Researcher: The target is a copper-zinc superoxide dismutase, an enzyme that converts superoxide to oxygen and hydrogen peroxide. Its sequence is: MTFSRLLIAALMLASMPAMAAEKVVAVRAISEAGSGKIIGIIKLSDSEQGLVIAPDLAELPPGQRGFHIHENPNCDALEKDGKKVAGLGAGGHYDPARSSRHEGPSGAGHSGDLPALAVAADGSADQPVVASRLKLADVINRAIVIHAGSDNYSDNPLPLGGGGARIACGIIE

The starting binder is a nanobody of 115 residues: QLQLVESGGGLVQAGGSMRLSCAASRNVYDMYMGWHRQAPGKQRELVAKILEYYTRYADSVKGRFTISRDNTKNTVYLQMNSLKVEDTAVYYCAATELPSAKTYWGQGTQVTVSS

A model of the two together, with the target as the first chain:
Amino acid sequence: MTFSRLLIAALMLASMPAMAAEKVVAVRAISEAGSGKIIGIIKLSDSEQGLVIAPDLAELPPGQRGFHIHENPNCDALEKDGKKVAGLGAGGHYDPARSSRHEGPSGAGHSGDLPALAVAADGSADQPVVASRLKLADVINRAIVIHAGSDNYSDNPLPLGGGGARIACGIIE
Amino acid sequence: QLQLVESGGGLVQAGGSMRLSCAASRNVYDMYMGWHRQAPGKQRELVAKILEYYTRYADSVKGRFTISRDNTKNTVYLQMNSLKVEDTAVYYCAATELPSAKTYWGQGTQVTVSS
Repeated sequence: MTFSRLLIAALMLASMPAMAAEKVVAVRAISEAGSGKIIGIIKLSDSEQGLVIAPDLAELPPGQRGFHIHENPNCDALEKDGKKVAGLGAGGHYDPARSSRHEGPSGAGHSGDLPALAVAADGSADQPVVASRLKLADVINRAIVIHAGSDNYSDNPLPLGGGGARIACGIIE
Repeated sequence: QLQLVESGGGLVQAGGSMRLSCAASRNVYDMYMGWHRQAPGKQRELVAKILEYYTRYADSVKGRFTISRDNTKNTVYLQMNSLKVEDTAVYYCAATELPSAKTYWGQGTQVTVSS
């Protein structure tokens, strides 16, 4: 009788999410030549409000940068229309619902569309954001990508918020 | 699994210099290596970290401390210059696996800066 109650308690404790652990992702500058030097890290963790994304990055263009989870765990340049394209291996923005729309972090579009990355005048980024539609488990085996342009959270006037070229990438393993 | 052993601590006068070493029991090139410190009655705080050539420093030590590594010796260094009394602490070597964030700690080495 007493051993069975102890086993039941232990089993209930074992059901707690083991995935509450923090992840630390190395982020590299990327170009059409492929992955380059590390420019910092991003910490990922779950919270009651969603996925907390805490950058510690340097050497980025100042301003608001497009910032997205991409579908594939691959930062390689790939050829498109006879030209190498930086980070094309990451694929499109993570979109498990197949919405096919870019509507920002609070919209009904790609769930991989994050709050834009704020880059300070000195090229550093250290301001956390929260992706309210994501959990850490959703982004395992995906890529996190920083874009040369900003993000107006719309496919208008430019597709995908106007982020354009991919300039940094990290694989979330 | 991974053993980290700090050395080089001791007593030094303010304005002086000291170099700490952290010997790892195996290759740690792919790990986010660093130094933390804990002064009496205070929380452990980051001092410096290194991943490949990427380095980070606490504001309180920028320009005075330099982190470096020698991968042929599996060793990480902390060069401490222009030491202040407030640098007195136990200094710990840390190694963090990516992406898991699992962290291994050394036992620490005491640094005491006298005025």

Where does it sit on the target?

Modeller: It sits on a patch of beta strands and adjoining loops, where hydrophobic side chains lie among charged ones. All the structures and binding effects here are computed, and none is measured. Numbering runs sequentially along each chain, without an antibody scheme.

Of the binder's three recognition loops, CDR2 covers the target's Ile38, Ile39 and Gly40 and forms salt bridges with its Arg28 and Asp56. CDR3 lies along the target's Glu22, Lys23 and Val24 and reaches Glu173, while CDR1 rests against the target's Ile41.

Researcher: What happens on swapping the binder's serine 100 to alanine, in CDR3?

Modeller: Predicted affinity decreases. Ser100 only grazes the target's Glu22, and the variant cannot be placed on the target with confidence. So faint a contact does not explain the loss, though the hydroxyl may help the loop keep its shape.

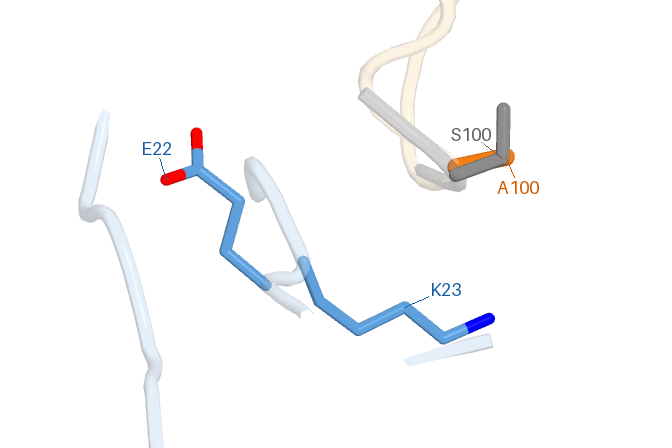
Serine 100 to alanine near the target's Glu22 and Lys23, with the old side chain gray, the new one orange and target residues blue. These views use one predicted model apiece and draw its polar contacts as dashes; only those that persist from model to model count as bonds in the text.

Researcher: And leucine 98 to phenylalanine, in the same loop?

Modeller: That is predicted to be severely damaging. Leu98 rests against the target's Val24, and with phenylalanine no reliable bound arrangement emerges. Both side chains are hydrophobic, so the likely problem is fitting a larger, flat ring into space suited to leucine.

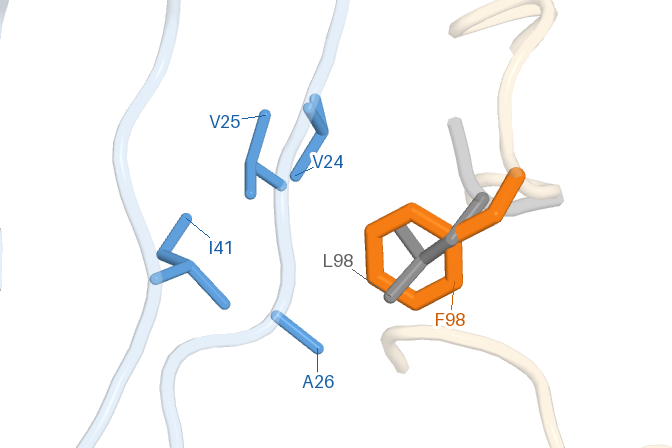
Leucine 98 to phenylalanine, with the target's Val24, Val25, Ala26 and Ile41.

Researcher: How does leucine 51 to methionine fare in CDR2?

Modeller: Predicted affinity decreases sharply. Leu51 makes a hydrophobic contact with the target's Ile38, whereas the variant's position on the target is uncertain. Methionine is similar in size but unbranched and more flexible, which suggests that leucine's shape matters.

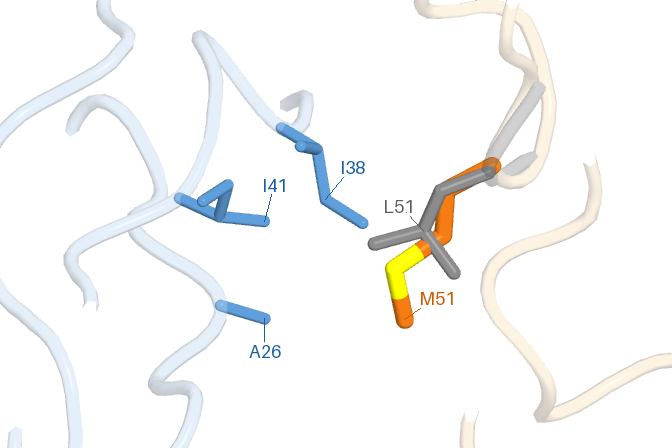
Leucine 51 to methionine beside the target's Ala26, Ile38 and Ile41.

Researcher: What about proline 99 to alanine, in CDR3?

Modeller: The swap is predicted to be very damaging. Pro99 lies against the target's Lys23 and Glu173, and its backbone hydrogen-bonds to that of Val24. The alanine variant yields no dependable complex. Proline's ring restricts the backbone, so it may hold the loop ready to pair with the target's strand.

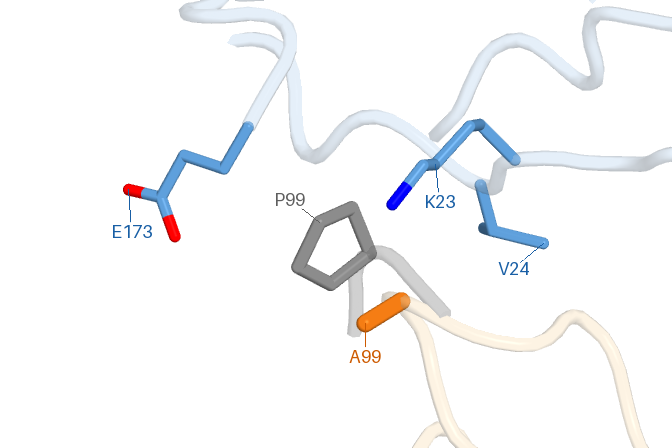
Proline 99 to alanine, with the target's Lys23, Val24 and Glu173.

Researcher: What does leucine 98 to tyrosine do?

Modeller: It brings a large decrease in predicted affinity. Leucine's contact with the target's Val24 gives way to an uncertain binding geometry. As with phenylalanine, the aromatic ring seems a poor fit, and adding a hydroxyl offers no rescue.

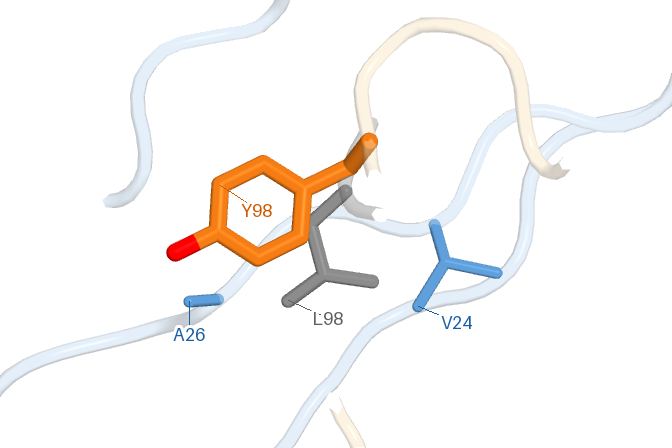
Leucine 98 to tyrosine near the target's Val24 and Ala26, with the variant laid onto the earlier design's pose.

Researcher: Back in CDR2, what comes of tyrosine 54 to valine?

Modeller: Predicted affinity decreases steeply, and the starting design remains the running best. Tyr54 spreads over the target's Ile38, Ile39 and Gly40 and hydrogen-bonds to the side chain and backbone of Asp56. The variant has no trustworthy placement. Valine is probably too short to cover that surface, and its side chain cannot form hydrogen bonds.

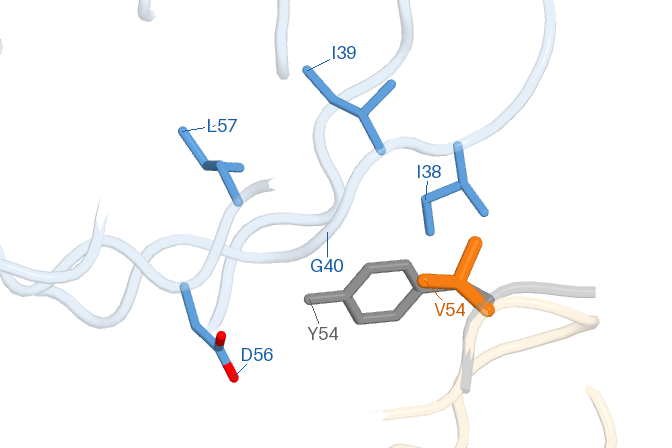
Tyrosine 54 to valine, with the target's Ile38, Ile39, Gly40 and Asp56.

Researcher: And tyrosine 54 to tryptophan?

Modeller: Predicted affinity increases, making this variant the running best. Trp54 still covers the target's Ile38, Ile39 and Gly40, and also presses against Ile41 and Asp56. It trades tyrosine's hydrogen bonds with Asp56 for a bond to the backbone of Ile39. The broader indole ring, with its NH donor, plausibly matches this stretch more fully.

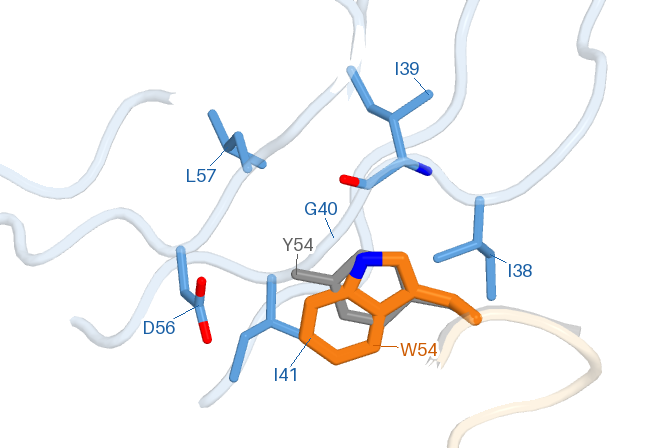
Tyrosine 54 to tryptophan, with the target's Ile38, Ile39, Gly40, Ile41 and Asp56.

Researcher: With Trp54 carried forward, what about glutamate 52 to phenylalanine, also in CDR2?

Modeller: That is predicted to be highly damaging. Glu52 forms a salt bridge with the target's Arg28 and leans on Ile38, while the variant settles into no convincing arrangement. Phenylalanine has no charge to offer arginine, so the missing pairing is a likely cause, although the ring's bulk could contribute.

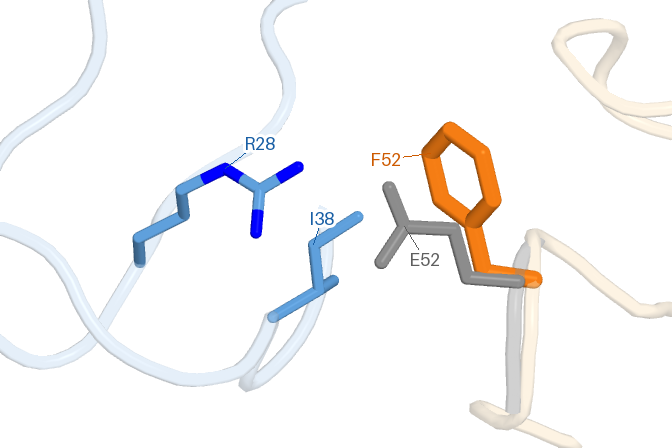
Glutamate 52 to phenylalanine beside the target's Arg28 and Ile38.

Researcher: How does alanine 101 to serine, in CDR3, compare?

Modeller: It is predicted to be tolerated, with no clear gain, so the running best keeps alanine. Ala101 touches the target's Glu22, and serine preserves that contact while adding a hydrogen bond to it. The new bond may merely replace those that both groups would make with water.

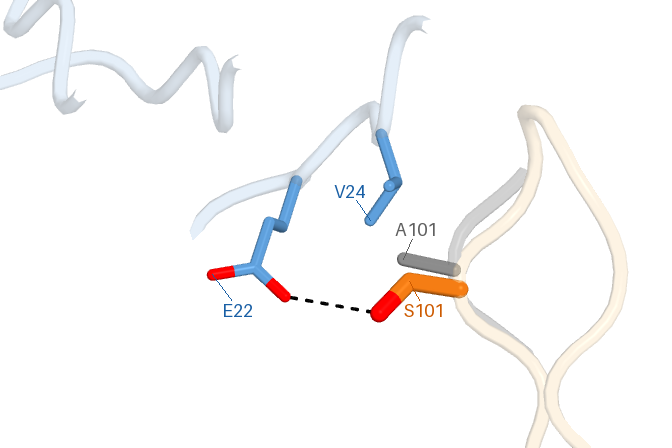
Alanine 101 to serine near the target's Glu22 and Val24.

Researcher: And alanine 101 to valine?

Modeller: Predicted affinity is about the same, and alanine stays. Valine reaches the target's Val24 as well as Glu22. Elsewhere, the binder's Tyr32 loses contact with the target's Ile41, and the binder's Lys49 loses a salt bridge that it makes with the target's Asp56 in the running best. The gain and losses may cancel.

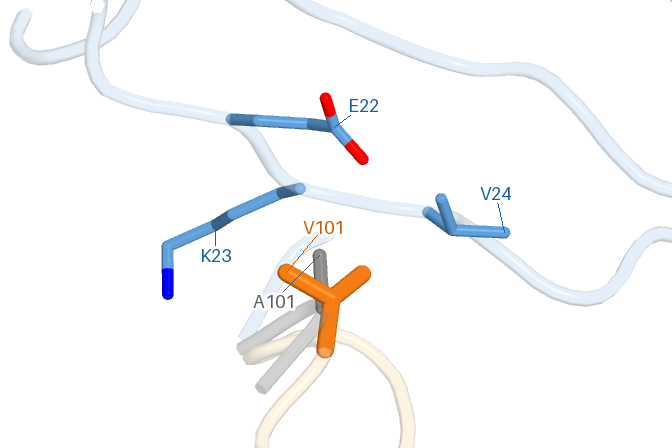
Alanine 101 to valine, with the target's Glu22, Lys23 and Val24.

Researcher: What is the effect of leucine 51 to histidine?

Modeller: Predicted affinity decreases greatly. Where leucine sits against the target's Ile38, histidine brings a polar ring, and the complex can no longer be modelled confidently. Together with the methionine result, this points to a need for a branched, nonpolar side chain.

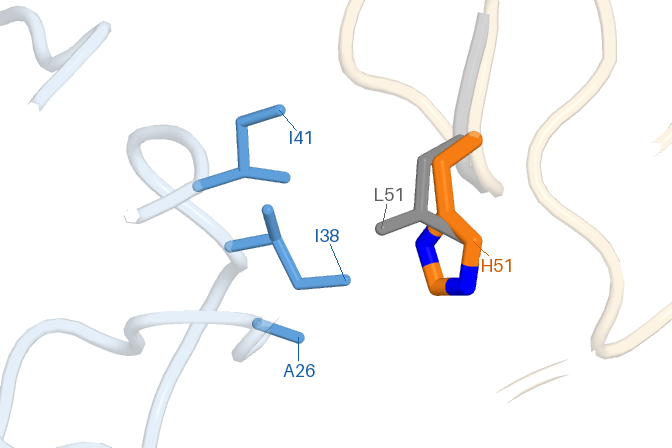
Leucine 51 to histidine near the target's Ala26, Ile38 and Ile41, with the variant superimposed on the earlier design's pose.

Researcher: What about tyrosine 53 to glutamine, in CDR2?

Modeller: This swap is predicted to be advantageous and joins Trp54 in the running best. Tyr53 has no consistent contact with the target. Gln53 lies against the target's Lys37 and hydrogen-bonds to the backbone of Ile38. Its flexible side chain, tipped with an amide, seems able to reach a backbone group that the stiff ring does not.

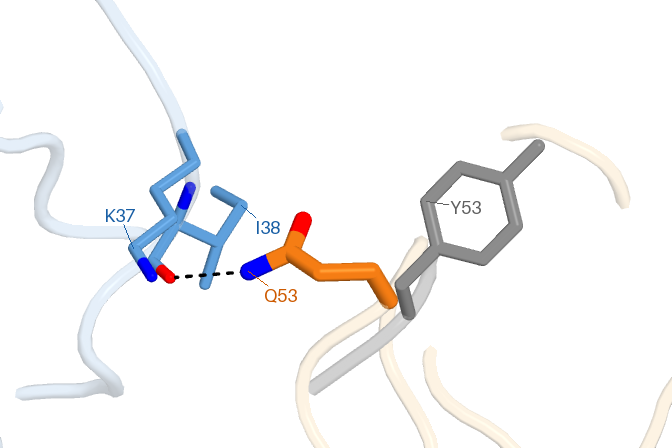
Tyrosine 53 to glutamine beside the target's Lys37 and Ile38.

Researcher: In CDR1, how does tyrosine 32 to leucine fare?

Modeller: Predicted affinity increases, so the running best now carries Leu32 too. Tyr32 rests on the target's Ile41, whereas leucine only brushes it, so the contacts do not explain the gain. A smaller side chain might let neighbouring loops settle better, but that is conjecture.

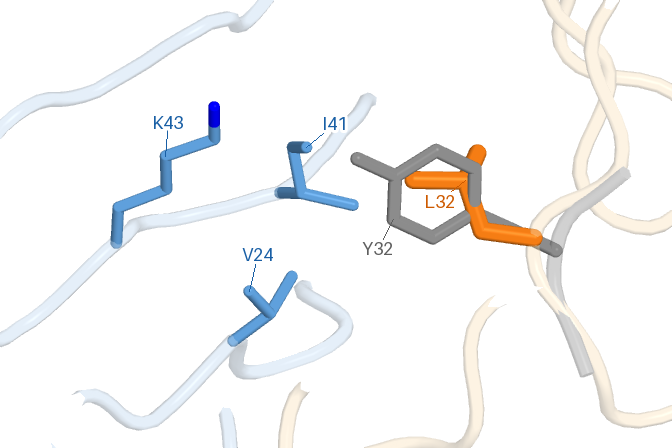
Tyrosine 32 to leucine, with the target's Val24, Ile41 and Lys43.

Researcher: On that background, what does proline 99 to tryptophan do?

Modeller: It is predicted to be damaging. Trp99 still touches the target's Glu173, but a hydrogen bond from its backbone replaces proline's packing against Lys23. The backbone pairing with the target's Val24 shifts to the binder's Leu98. That suggests the loop realigns along the strand in a less favorable way.

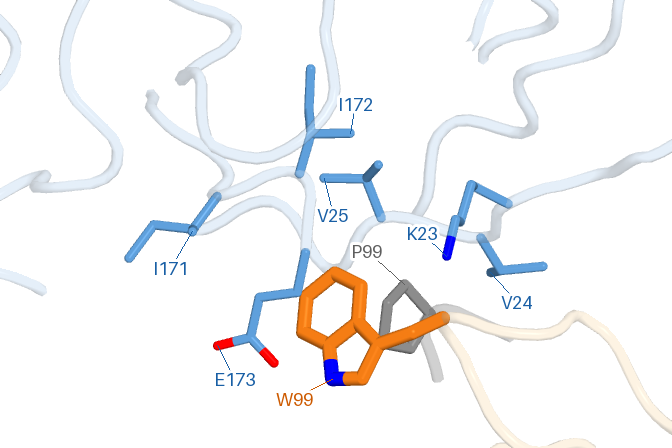
Proline 99 to tryptophan, with the target's Lys23, Val24 and Glu173.

Researcher: And tryptophan 54 to leucine?

Modeller: There is a large decrease in predicted affinity. Leucine keeps contact with the target's Ile38 and Ile39 but loses Gly40, Ile41 and Asp56, along with the hydrogen bond to the Ile39 backbone. As with valine, being hydrophobic is apparently not enough without the reach of a broad ring.

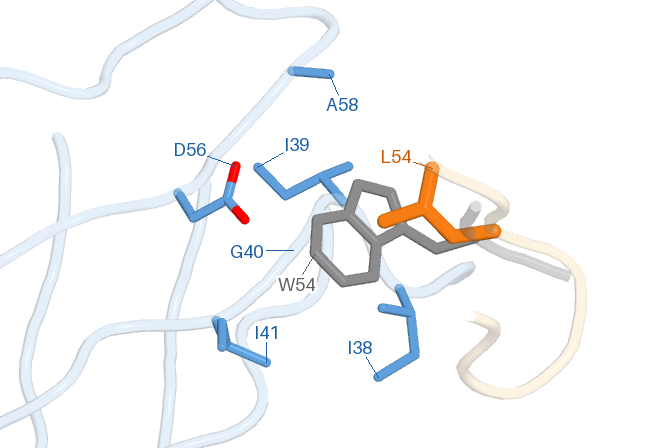
Tryptophan 54 to leucine, with the target's Ile38, Ile39, Gly40, Ile41 and Asp56.

Researcher: What happens with serine 100 to asparagine?

Modeller: The swap is predicted to be tolerated but brings no real change, so serine is retained. Asparagine exchanges a glancing contact with the target's Glu22 for a hydrogen bond to Lys23. Given the loss with alanine, a small polar side chain may matter more here than its particular partner.

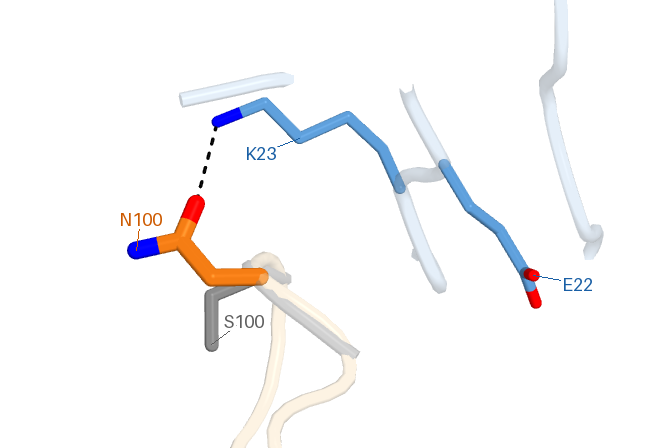
Serine 100 to asparagine near the target's Glu22 and Lys23.

Researcher: How about proline 99 to glutamate?

Modeller: Predicted affinity decreases. As with tryptophan, the new residue's backbone bonds to the target's Lys23, and the binder's Leu98 takes over the pairing with the target's Val24. Glu99 also lies against the target's Glu173, bringing negative charges together. Repulsion may contribute, but uncharged alanine and tryptophan lose as well, so the missing proline ring is the likelier common cause.

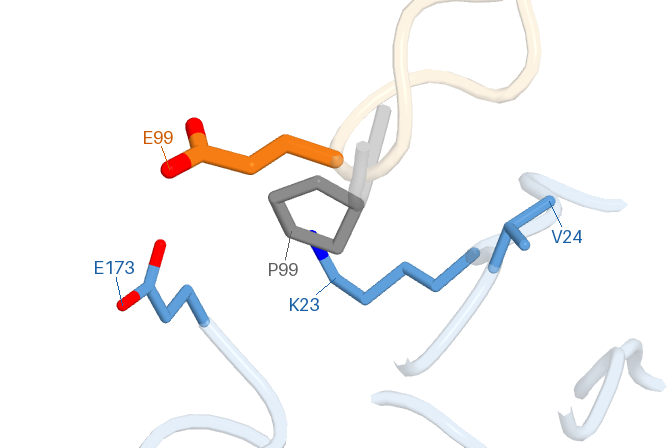
Proline 99 to glutamate beside the target's Lys23, Val24 and Glu173.

Researcher: And tryptophan 54 to glutamine?

Modeller: That is predicted to be strongly damaging. Glutamine retains the hydrogen bond to the backbone of the target's Ile39 and still touches Ile38 and Ile39, but it gives up Gly40, Ile41 and Asp56. Since the bond survives, tryptophan's wide coverage probably accounts for much of its value.

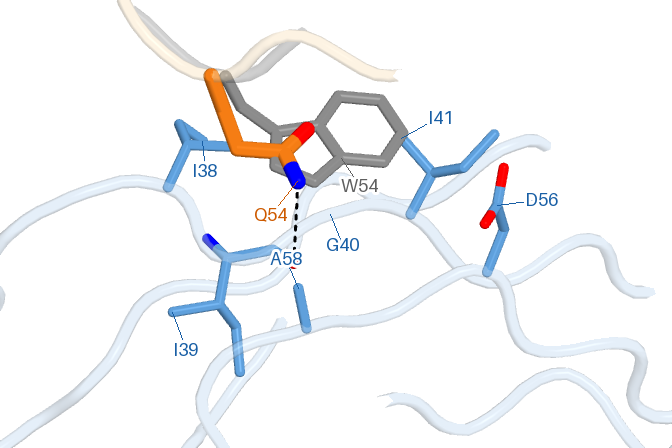
Tryptophan 54 to glutamine, with the target's Ile38, Ile39, Gly40, Ile41 and Asp56.

Researcher: Which design comes out best overall?

Modeller: The one combining tyrosine 54 to tryptophan, tyrosine 53 to glutamine and tyrosine 32 to leucine. Its predicted affinity is far higher than the starting design's, and its interface is modelled with confidence. Its sequence is: QLQLVESGGGLVQAGGSMRLSCAASRNVYDMLMGWHRQAPGKQRELVAKILEQWTRYADSVKGRFTISRDNTKNTVYLQMNSLKVEDTAVYYCAATELPSAKTYWGQGTQVTVSS

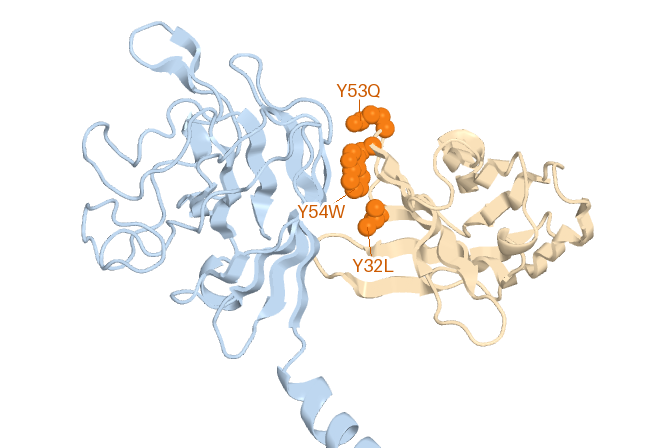
The whole final complex, with the target pale blue, the binder pale orange and the side chains that differ from the start as orange spheres.

Researcher: What does this target want from a binder?

Modeller: The predictions favor a CDR2 fitted closely to the target's stretch from Lys37 to Ile41. That means a broad aromatic side chain at binder position 54, with tryptophan the best of those tried, a glutamine at 53 to reach the target's backbone, and a branched leucine at 51 against the target's Ile38. They also favor keeping the binder's acidic Glu52 opposite the target's Arg28. The binder's Lys49 and Arg56 pair with the target's Asp56, though no swap tests them directly.

In CDR3, the predictions favor Leu98 against the target's Val24, Pro99 for the backbone pairing, and a small polar residue at 100. Position 101 accepts alanine, serine or valine. In CDR1, leucine is preferred to tyrosine at 32, for reasons the contacts leave open.

The changes to avoid, on these predictions, are aromatic rings at 98 or 52, methionine or histidine at 51, smaller nonaromatic side chains at 54, and replacing Pro99. An extra hydrogen bond to the target's Glu22 or Lys23 brings little predicted benefit, while close coverage of its surface around Ile38 appears to count for much more.